Client: The site I want to bind on a Thermoproteaceae transposase mixes greasy leucines, prolines and a phenylalanine with glutamines and charged side chains. How does a binder cover the nonpolar parts without leaving the polar ones stripped of water and short of partners?

The target sequence is: MESVRSVRRAVAVEVESPPPELSAVEEAYRRIVEEAAVYVAERGRLEREKREELYRRFRELYPLPAQLVQQAMNQGVEVGKSFLEARRDGRVHKPRPEVRRVSIRFAKDS

My starting minibinder, 84 residues long, is: SEKEELFKEIERFFDSSSHSKDALIEFLSKMIKFLSKGSSSKYKTAAKLVQSFKNLVEKNGYDDKRDPKHIRQYLEAVLRSVSQ

In silico complex, binder last:
Amino acid sequence: MESVRSVRRAVAVEVESPPPELSAVEEAYRRIVEEAAVYVAERGRLEREKREELYRRFRELYPLPAQLVQQAMNQGVEVGKSFLEARRDGRVHKPRPEVRRVSIRFAKDS
Amino acid sequence: SEKEELFKEIERFFDSSSHSKDALIEFLSKMIKFLSKGSSSKYKTAAKLVQSFKNLVEKNGYDDKRDPKHIRQYLEAVLRSVSQ
């Protein structure tokens, strides 16, 4: 109960406009999520070797902590897999997932 | 002020030549404690971001030779986001 309430309140706060100091961080995060999701939608999964390649590239391209790059890639894989499932089930007819807005996810409890 | 002191502590922490994962986690906990005292939506958002980042460090680790620059930049941006 306490964890669920905390997460709900945090999510509600993030629905409002983010502080401008964080917008560049959120945009970089969104781009990583989208690129990983598109890769999975086109290839079915993100293989370990390709994941390592994309990770190094994202670390060079974006001024984000490694932990945020990895979290964004994980989220992108989830988005891509959900997209493929939805398309397989006839719920989506688009050729690729589109990631228009994403907040940096709060860490899920293990 | 407490916030200005926390900026100086970020500088001191990341200027050292080496620092452990446990030291980073301890520093993140201090930052969360400060941010949690504020009641505004900016402070609440910032506290949740630092808590989420702390959880990621605990889960995924920390490499003080590869990570420090971008972690410092991120934490400074979070702290600036609550400035007035």
């Amino acid at each position: 109960m306490e964890s669920v309430r905390s997460v709900r309140r945090a999510v509600a706060v993030e629905v409002e406009s983010p502080p401008p100091e964080l917008s560049a961080v959120e945009e970089a995060y969104r781009r990583i999520v989208e690129e990983a999701a598109v890769y999975v939608a086109e290839r079915g999964r993100l293989e370990r070797e390709k994941r390592e390649e994309l990770y190094r590239r994202f670390r060079e391209l974006y001024p984000l902590p490694a932990q945020l790059v990895q979290q964004a890639m994980n989220q992108g894989v989830e988005v891509g897999k959900s997209f493929l499932e939805a398309r397989r089930d006839g719920r989506v007819h688009k050729p690729r997932p589109e990631v228009r807005r994403v907040s940096i996810r709060f860490a899920k409890d293990s | 002020s407490e916030k200005e002191e926390l900026f100086k502590e970020i500088e001191r922490f990341f200027d050292s030549s080496s620092h452990s994962k446990d030291a980073l986690i301890e520093f993140l906990s201090k930052m969360i404690k400060f941010l949690s005292k504020g009641s505004s939506s900016k402070y609440k958002t910032a506290a949740k971001l630092v808590q989420s980042f702390k959880n990621l460090v605990e889960k995924n680790g920390y490499d003080d030779k590869r990570d420090p620059k971008h972690i410092r930049q991120y934490l400074e941006a979070v702290l600036r986001s609550v400035s007035q």

Consultant: We can take it one mutant at a time, comparing each with the template, meaning the best design so far. All structures and outcomes here come from computed models of the complex, not from measurement.

Client: What does K21S+S52V+H70K in the binder do to binding?

Consultant: Predicted binding becomes much weaker, with no reliable placement of the binder. In the template, S52 hydrogen-bonds to the backbone of target R105 and A107, and H70 to that of target L64, while binder K21 has no steady partner. Valine lacks serine's hydroxyl, which may contribute.

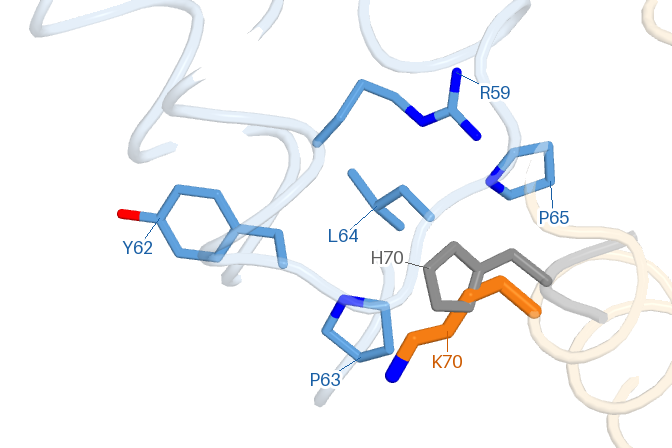
H70K with the mutant overlaid on the template's pose, the old side chain in gray, the new in orange, and target R59 and Y62 to P65 in blue. Here and below, any dashes link polar atoms that lie close in one sampled model; some don't hold up in repeat predictions, and the text doesn't count them.

Client: True or false: T45R+H70K+A77L makes a weaker binder.

Consultant: True, it is predicted to be far weaker, and it docks differently. Binder K70 leaves the histidine's site for a salt bridge with target E26, and L77 lies against target P65, Q67, L68 and F106. Binder R45 gains backbone hydrogen bonds but sits near target R59, another positive charge.

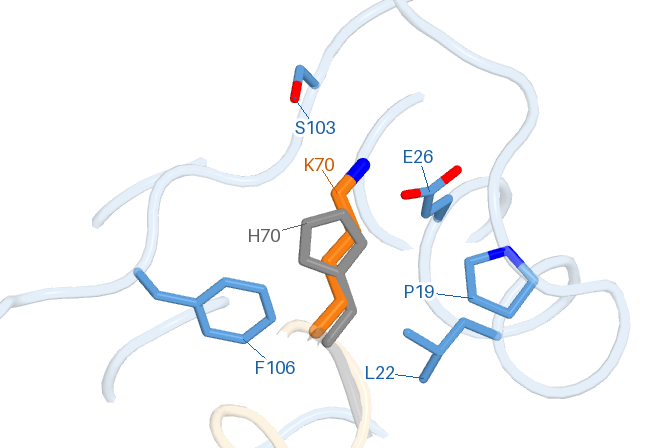
H70K near target L22, E26 and F106, with the old binder overlaid on the new pose.

Client: If we make F53W+N60Q+A77L, do we lose affinity?

Consultant: Yes, predicted affinity falls sharply. Binder W53 gains a hydrogen bond to target Q67 but lacks the phenylalanine's contact with L68. The pose shifts, costing binder H70 its backbone bond and L56 and V57 some packing. New contacts from L77 to target E21 and V25 apparently do not compensate.

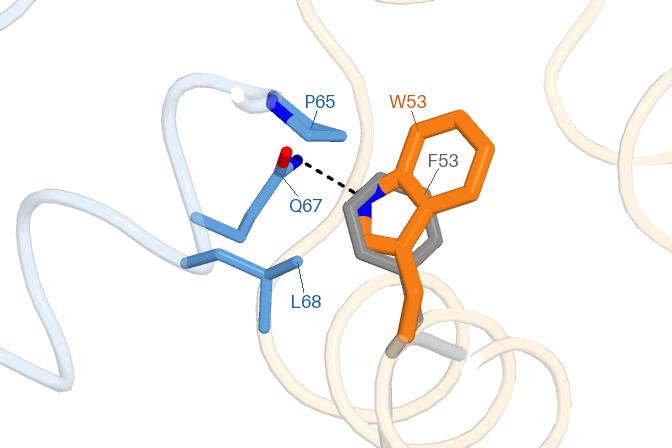
F53W beside target P65, Q67 and L68.

Client: Where does K42V+S52V+N60Q land relative to the template?

Consultant: Far below it in the predictions, without a convincing docked position. Binder K42 and N60 have little contact to lose, so suspicion falls on removing the S52 hydroxyl, though that replacement is never tested alone.

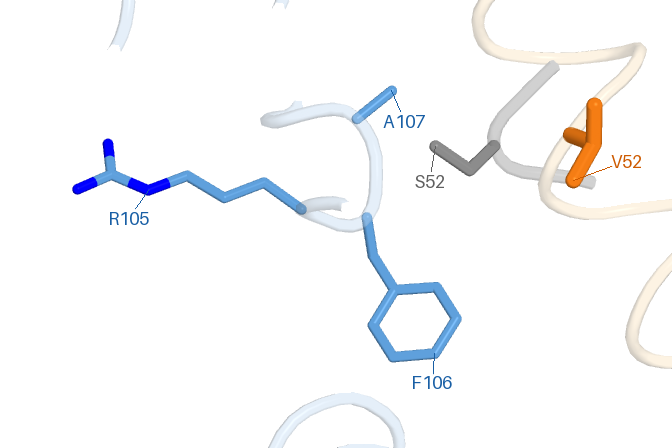
S52V near target R105, F106 and A107, with the mutant overlaid on the template's pose.

Client: Would F53W+H70K lose grip on the target?

Consultant: Yes, its modelled grip loosens greatly, and its position is uncertain. Binder F53 and H70 both rest on target P65, so changing them together may upset the fit around that proline.

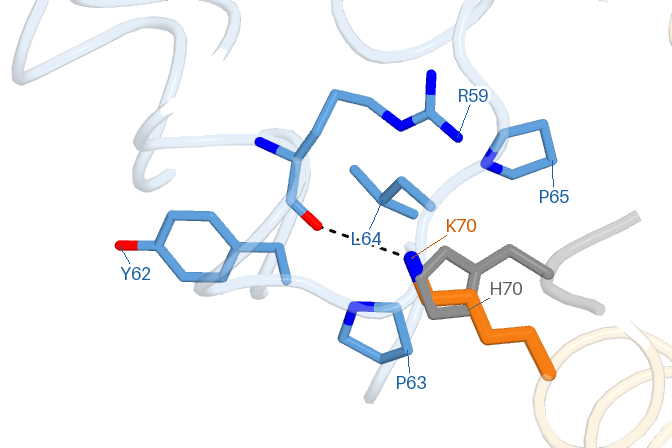
H70K beside target R59 and Y62 to P65.

Client: Pick the word for T45R+H70K: stronger or weaker?

Consultant: Neither; predicted binding is about equal, in a different pose. Binder R45, unlike the threonine, bonds to the backbone of target R59 and Y62, while K70 pairs with target E26. The template stays. Since the same pair plus A77L fares far worse, that leucine appears harmful in this combination.

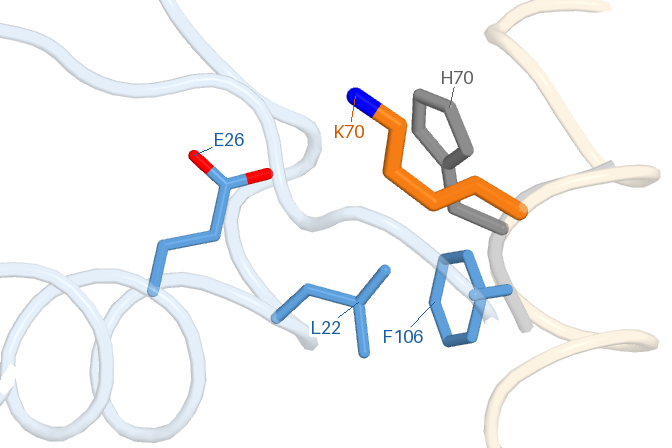
H70K with target L22, E26 and F106, the old binder overlaid on the new pose.

Client: What consequence does N55Q+L56P have?

Consultant: Computed binding becomes much weaker, and no clear pose emerges. Template N55 touches target A107, and L56 lies on target Q67 and Q71. Proline lacks the backbone NH that a helix needs, so it probably distorts the binder's third helix.

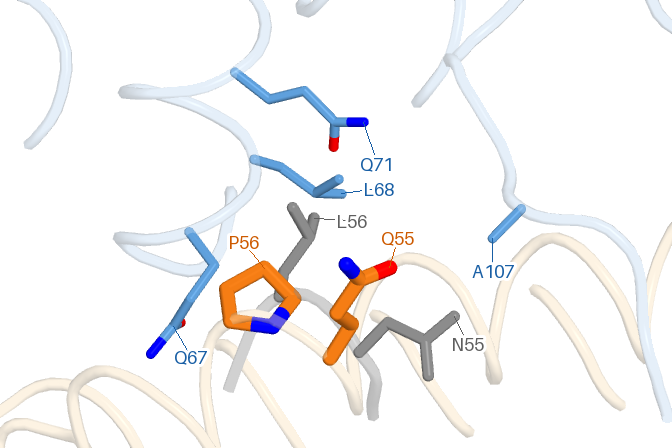
N55Q+L56P near target Q67, L68, Q71 and A107.

Client: True or false: R66A+I71K weakens binding.

Consultant: True, by a wide predicted margin, with no dependable pose. Removing binder R66 should ease repulsion from target R59, but I71K puts a charge where isoleucine meets the nonpolar ring of target P65, which plausibly costs more.

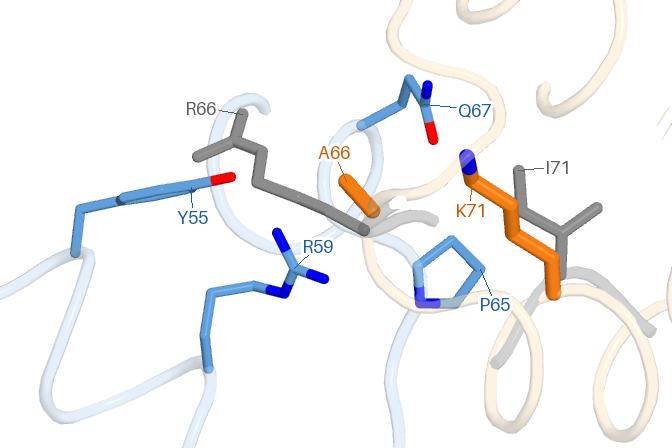
R66A+I71K near target R59, P65 and Q67, with the mutant overlaid on the template's pose.

Client: Do we lose affinity with K48W+R80N?

Consultant: Yes, expected affinity drops steeply, and the docking is unresolved. Binder K48 leans on target F106, while R80 only grazes target E21. Tryptophan may be too bulky, but these contacts do not settle the cause.

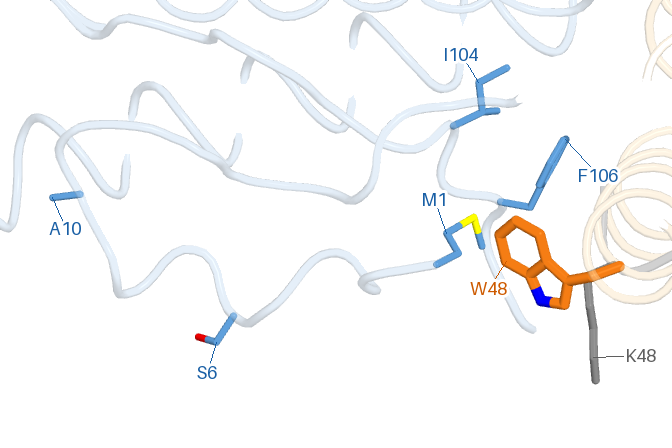
K48W with target residues including I104 and F106.

Client: Where does S52M+L56F+V78A land?

Consultant: Far below the template, by prediction, with no trustworthy pose. Binder positions 52 and 56 both grow where they already meet the target, and V78, which touches target L22, shrinks. Crowding, lost hydrogen bonds or lost packing could each be responsible.

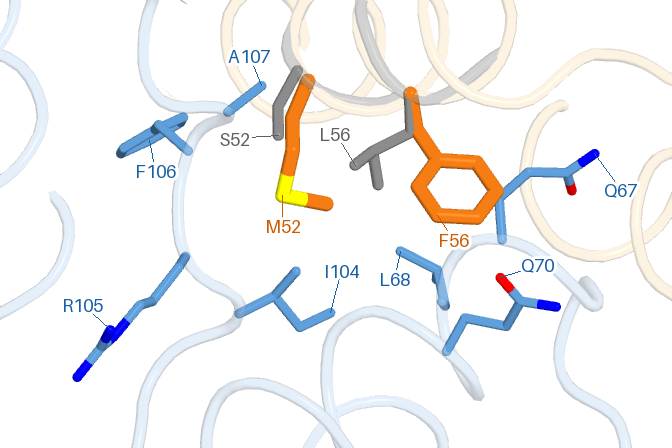
S52M+L56F near target Q67, L68 and I104 to A107, with the mutant overlaid on the template's pose.

Client: Would L56Y+D67E loosen the grip?

Consultant: Yes, the predicted grip is much looser, and the binder finds no definite seat. Template D67 forms a salt bridge with target R59 and a hydrogen bond with target Q67. Glutamate keeps the charge but may overreach, and tyrosine may crowd the leucine's place.

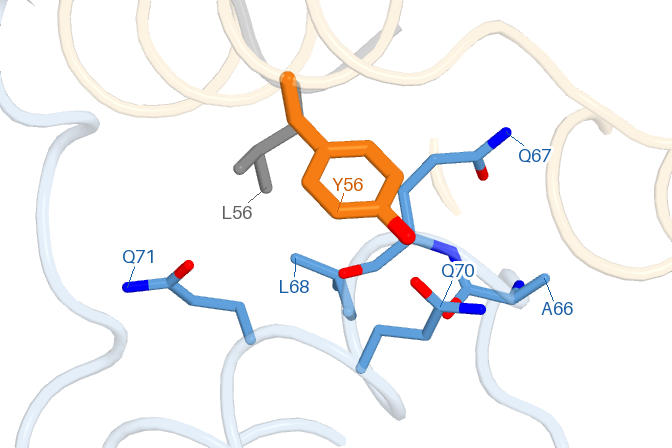
L56Y near target Q67, L68 and Q71, with the mutant overlaid on the template's pose.

Client: Stronger or weaker for T45V+Y74H?

Consultant: Much weaker, as modelled, with the placement in doubt. Binder T45 has no steady contact, but Y74 covers target V25, P65 and L68. A smaller, more polar histidine probably suits that greasy patch poorly.

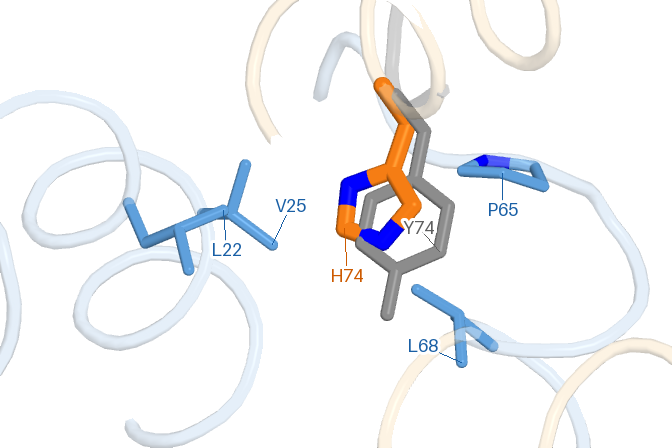
Y74H near target L22, V25, P65 and L68, with the mutant overlaid on the template's pose.

Client: How does S41Q+L56N+Q73R affect binding?

Consultant: It is predicted to become far weaker, with no settled pose. Binder S41 and Q73 are peripheral, so the likeliest loss is the packing of L56 against target Q67 and Q71, which polar asparagine may not reproduce.

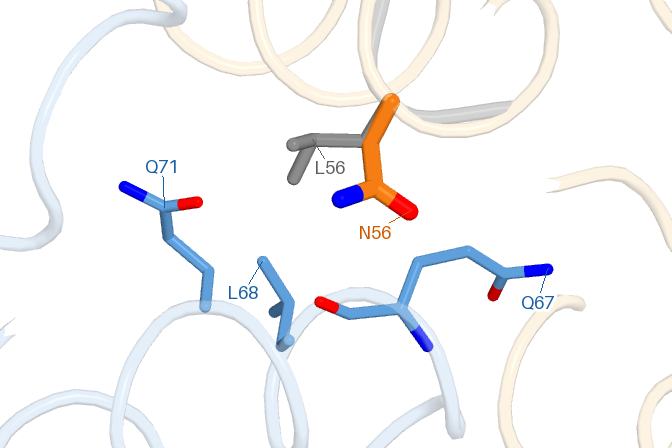
L56N beside target Q67, L68 and Q71, with the mutant overlaid on the template's pose.

Client: True or false: L49Q+L56A+A77L gives a weaker binder.

Consultant: True, far weaker in the prediction, which cannot place it reliably. Binder L49 meets target I104, and L56 meets the two target glutamines. Making one polar and shortening the other probably strips away useful nonpolar surface, though A77L may also contribute.

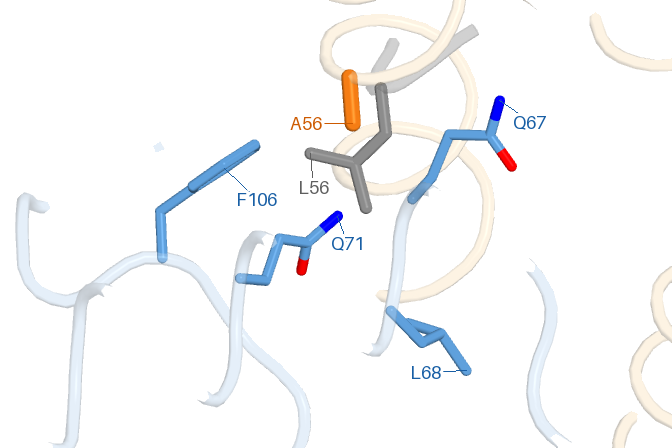
L56A near target Q67, L68, Q71 and F106.

Client: If we make F53W+H70K+I71A, do we lose affinity?

Consultant: No, predicted affinity rises greatly, and this becomes the template. In a shifted pose, binder W53 packs against target P65 and L68 and hydrogen-bonds to Q67. Binder K70 bonds to the backbone of target R59 and E60, while A71 only brushes target P65. The gain comes despite losing binder D67's salt bridge.

F53W+H70K alone fares far worse, so I71A makes the difference in this background. My inference is that the small alanine leaves room for the other two to settle.

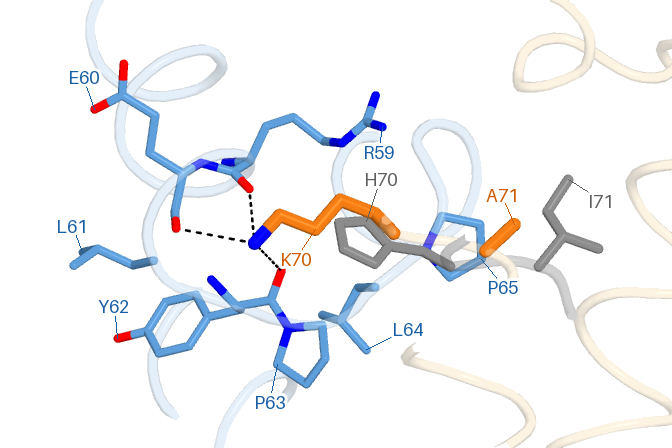
H70K+I71A beside target residues R59 to P65.

Client: Where does T45R+Y74F land relative to this new template?

Consultant: Above it in predicted binding, so both replacements carry forward. Binder T45 by now touches target E26, and arginine adds a salt bridge there, packing against target P20 and a hydrogen bond to the E21 backbone. Binder F74 keeps the tyrosine's contacts with target V25, L64, P65 and L68, so the hydroxyl seems dispensable. Neither replacement's share is isolated.

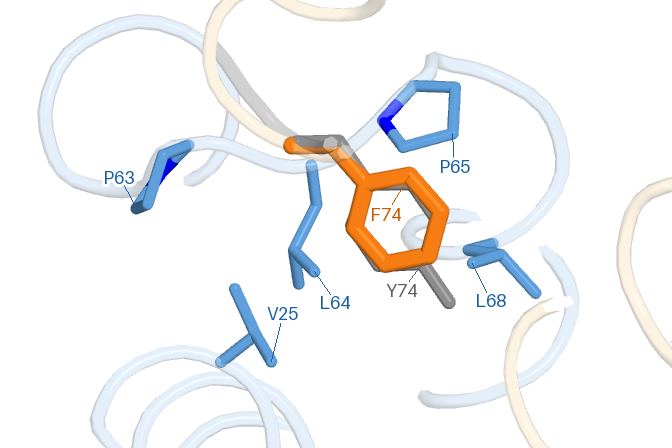
Y74F among target V25, P63, L64, P65 and L68.

Client: Would K42E+R45K+Q73A lose grip?

Consultant: Yes, its modelled grip loosens greatly. Binder K45 still touches target E26 but lacks arginine's salt bridge and backbone bond, and lies near the like charge of target R101. Binder A73 retains contact with target P63, and E42 hardly reaches the target. That suggests positive charge alone cannot replace arginine's branched hydrogen-bonding head.

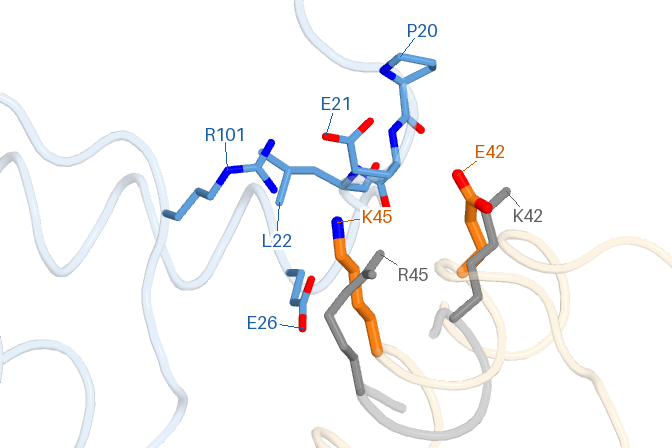
K42E+R45K near target P20, E21, L22, E26 and R101.

Client: Which word fits G61T+Q73I: stronger or weaker?

Consultant: Weaker, by a large predicted margin. Binder T61 keeps the glycine's backbone bond to target Q67, but I73 makes less contact with target P63. Elsewhere, binder R45 loses its bond to target E21 and its packing on E26, and L49 leaves target L68. The harm may therefore be indirect.

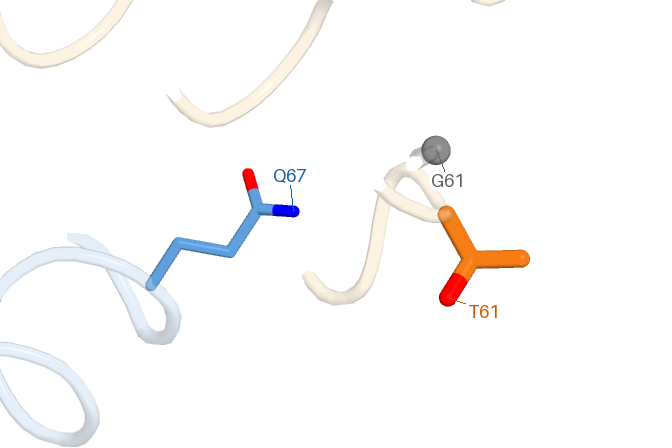
G61T beside target Q67.

Client: What follows from N55R+L56G+F74P?

Consultant: Computed binding becomes much weaker, although binder R55 gains a salt bridge with target D109. Binder G56 scarcely meets target Q67, P74 gives up target L64 and L68, and W53 loses its hydrogen bond. Glycine and proline both remove packing surface here and may also destabilize their helices.

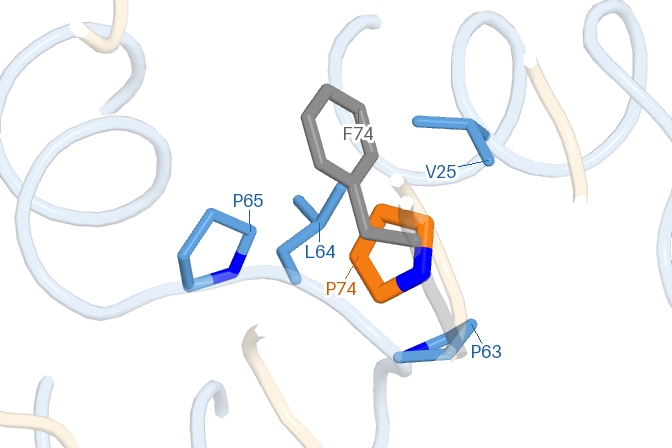
F74P near target V25, P63, L64 and P65, with the old binder overlaid on the new pose.

Client: Which design is best overall?

Consultant: The one carrying T45R+F53W+H70K+I71A+Y74F. It is predicted to bind far better than the start, with a confidently modelled interface.

Its sequence is: SEKEELFKEIERFFDSSSHSKDALIEFLSKMIKFLSKGSSSKYKRAAKLVQSWKNLVEKNGYDDKRDPKKARQFLEAVLRSVSQ

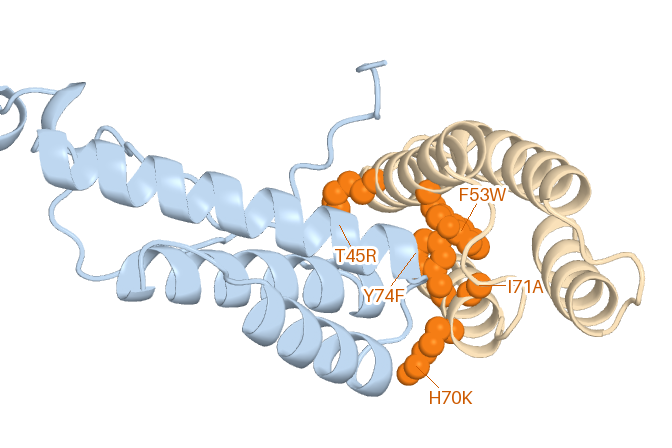
The final complex, with the target pale blue, the binder pale orange and side chains that differ from the start as orange spheres.

Client: So what does this target want from a binder?

Consultant: The predictions favor a nonpolar center, with binder L49, W53 and F74 covering the patch around target V25, P65 and L68. They favor leucine at binder position 56, against target Q67 and Q71, and a small alanine at 71 when W53 and K70 are present.

Around that center, they favor polar groups with definite partners: binder R45 with target E26, binder D64 with target R59, binder S52 with target Q71, and binder K70 with the backbone of target R59, E60 and Y62.

They disfavor proline or glycine in the contacting helices, polar replacements for the central leucines, histidine at binder position 74, nonpolar side chains at 52, lysine at 45 and leucine at 77. Most of those warnings come from combined replacements, so they are leads more than rules for single positions.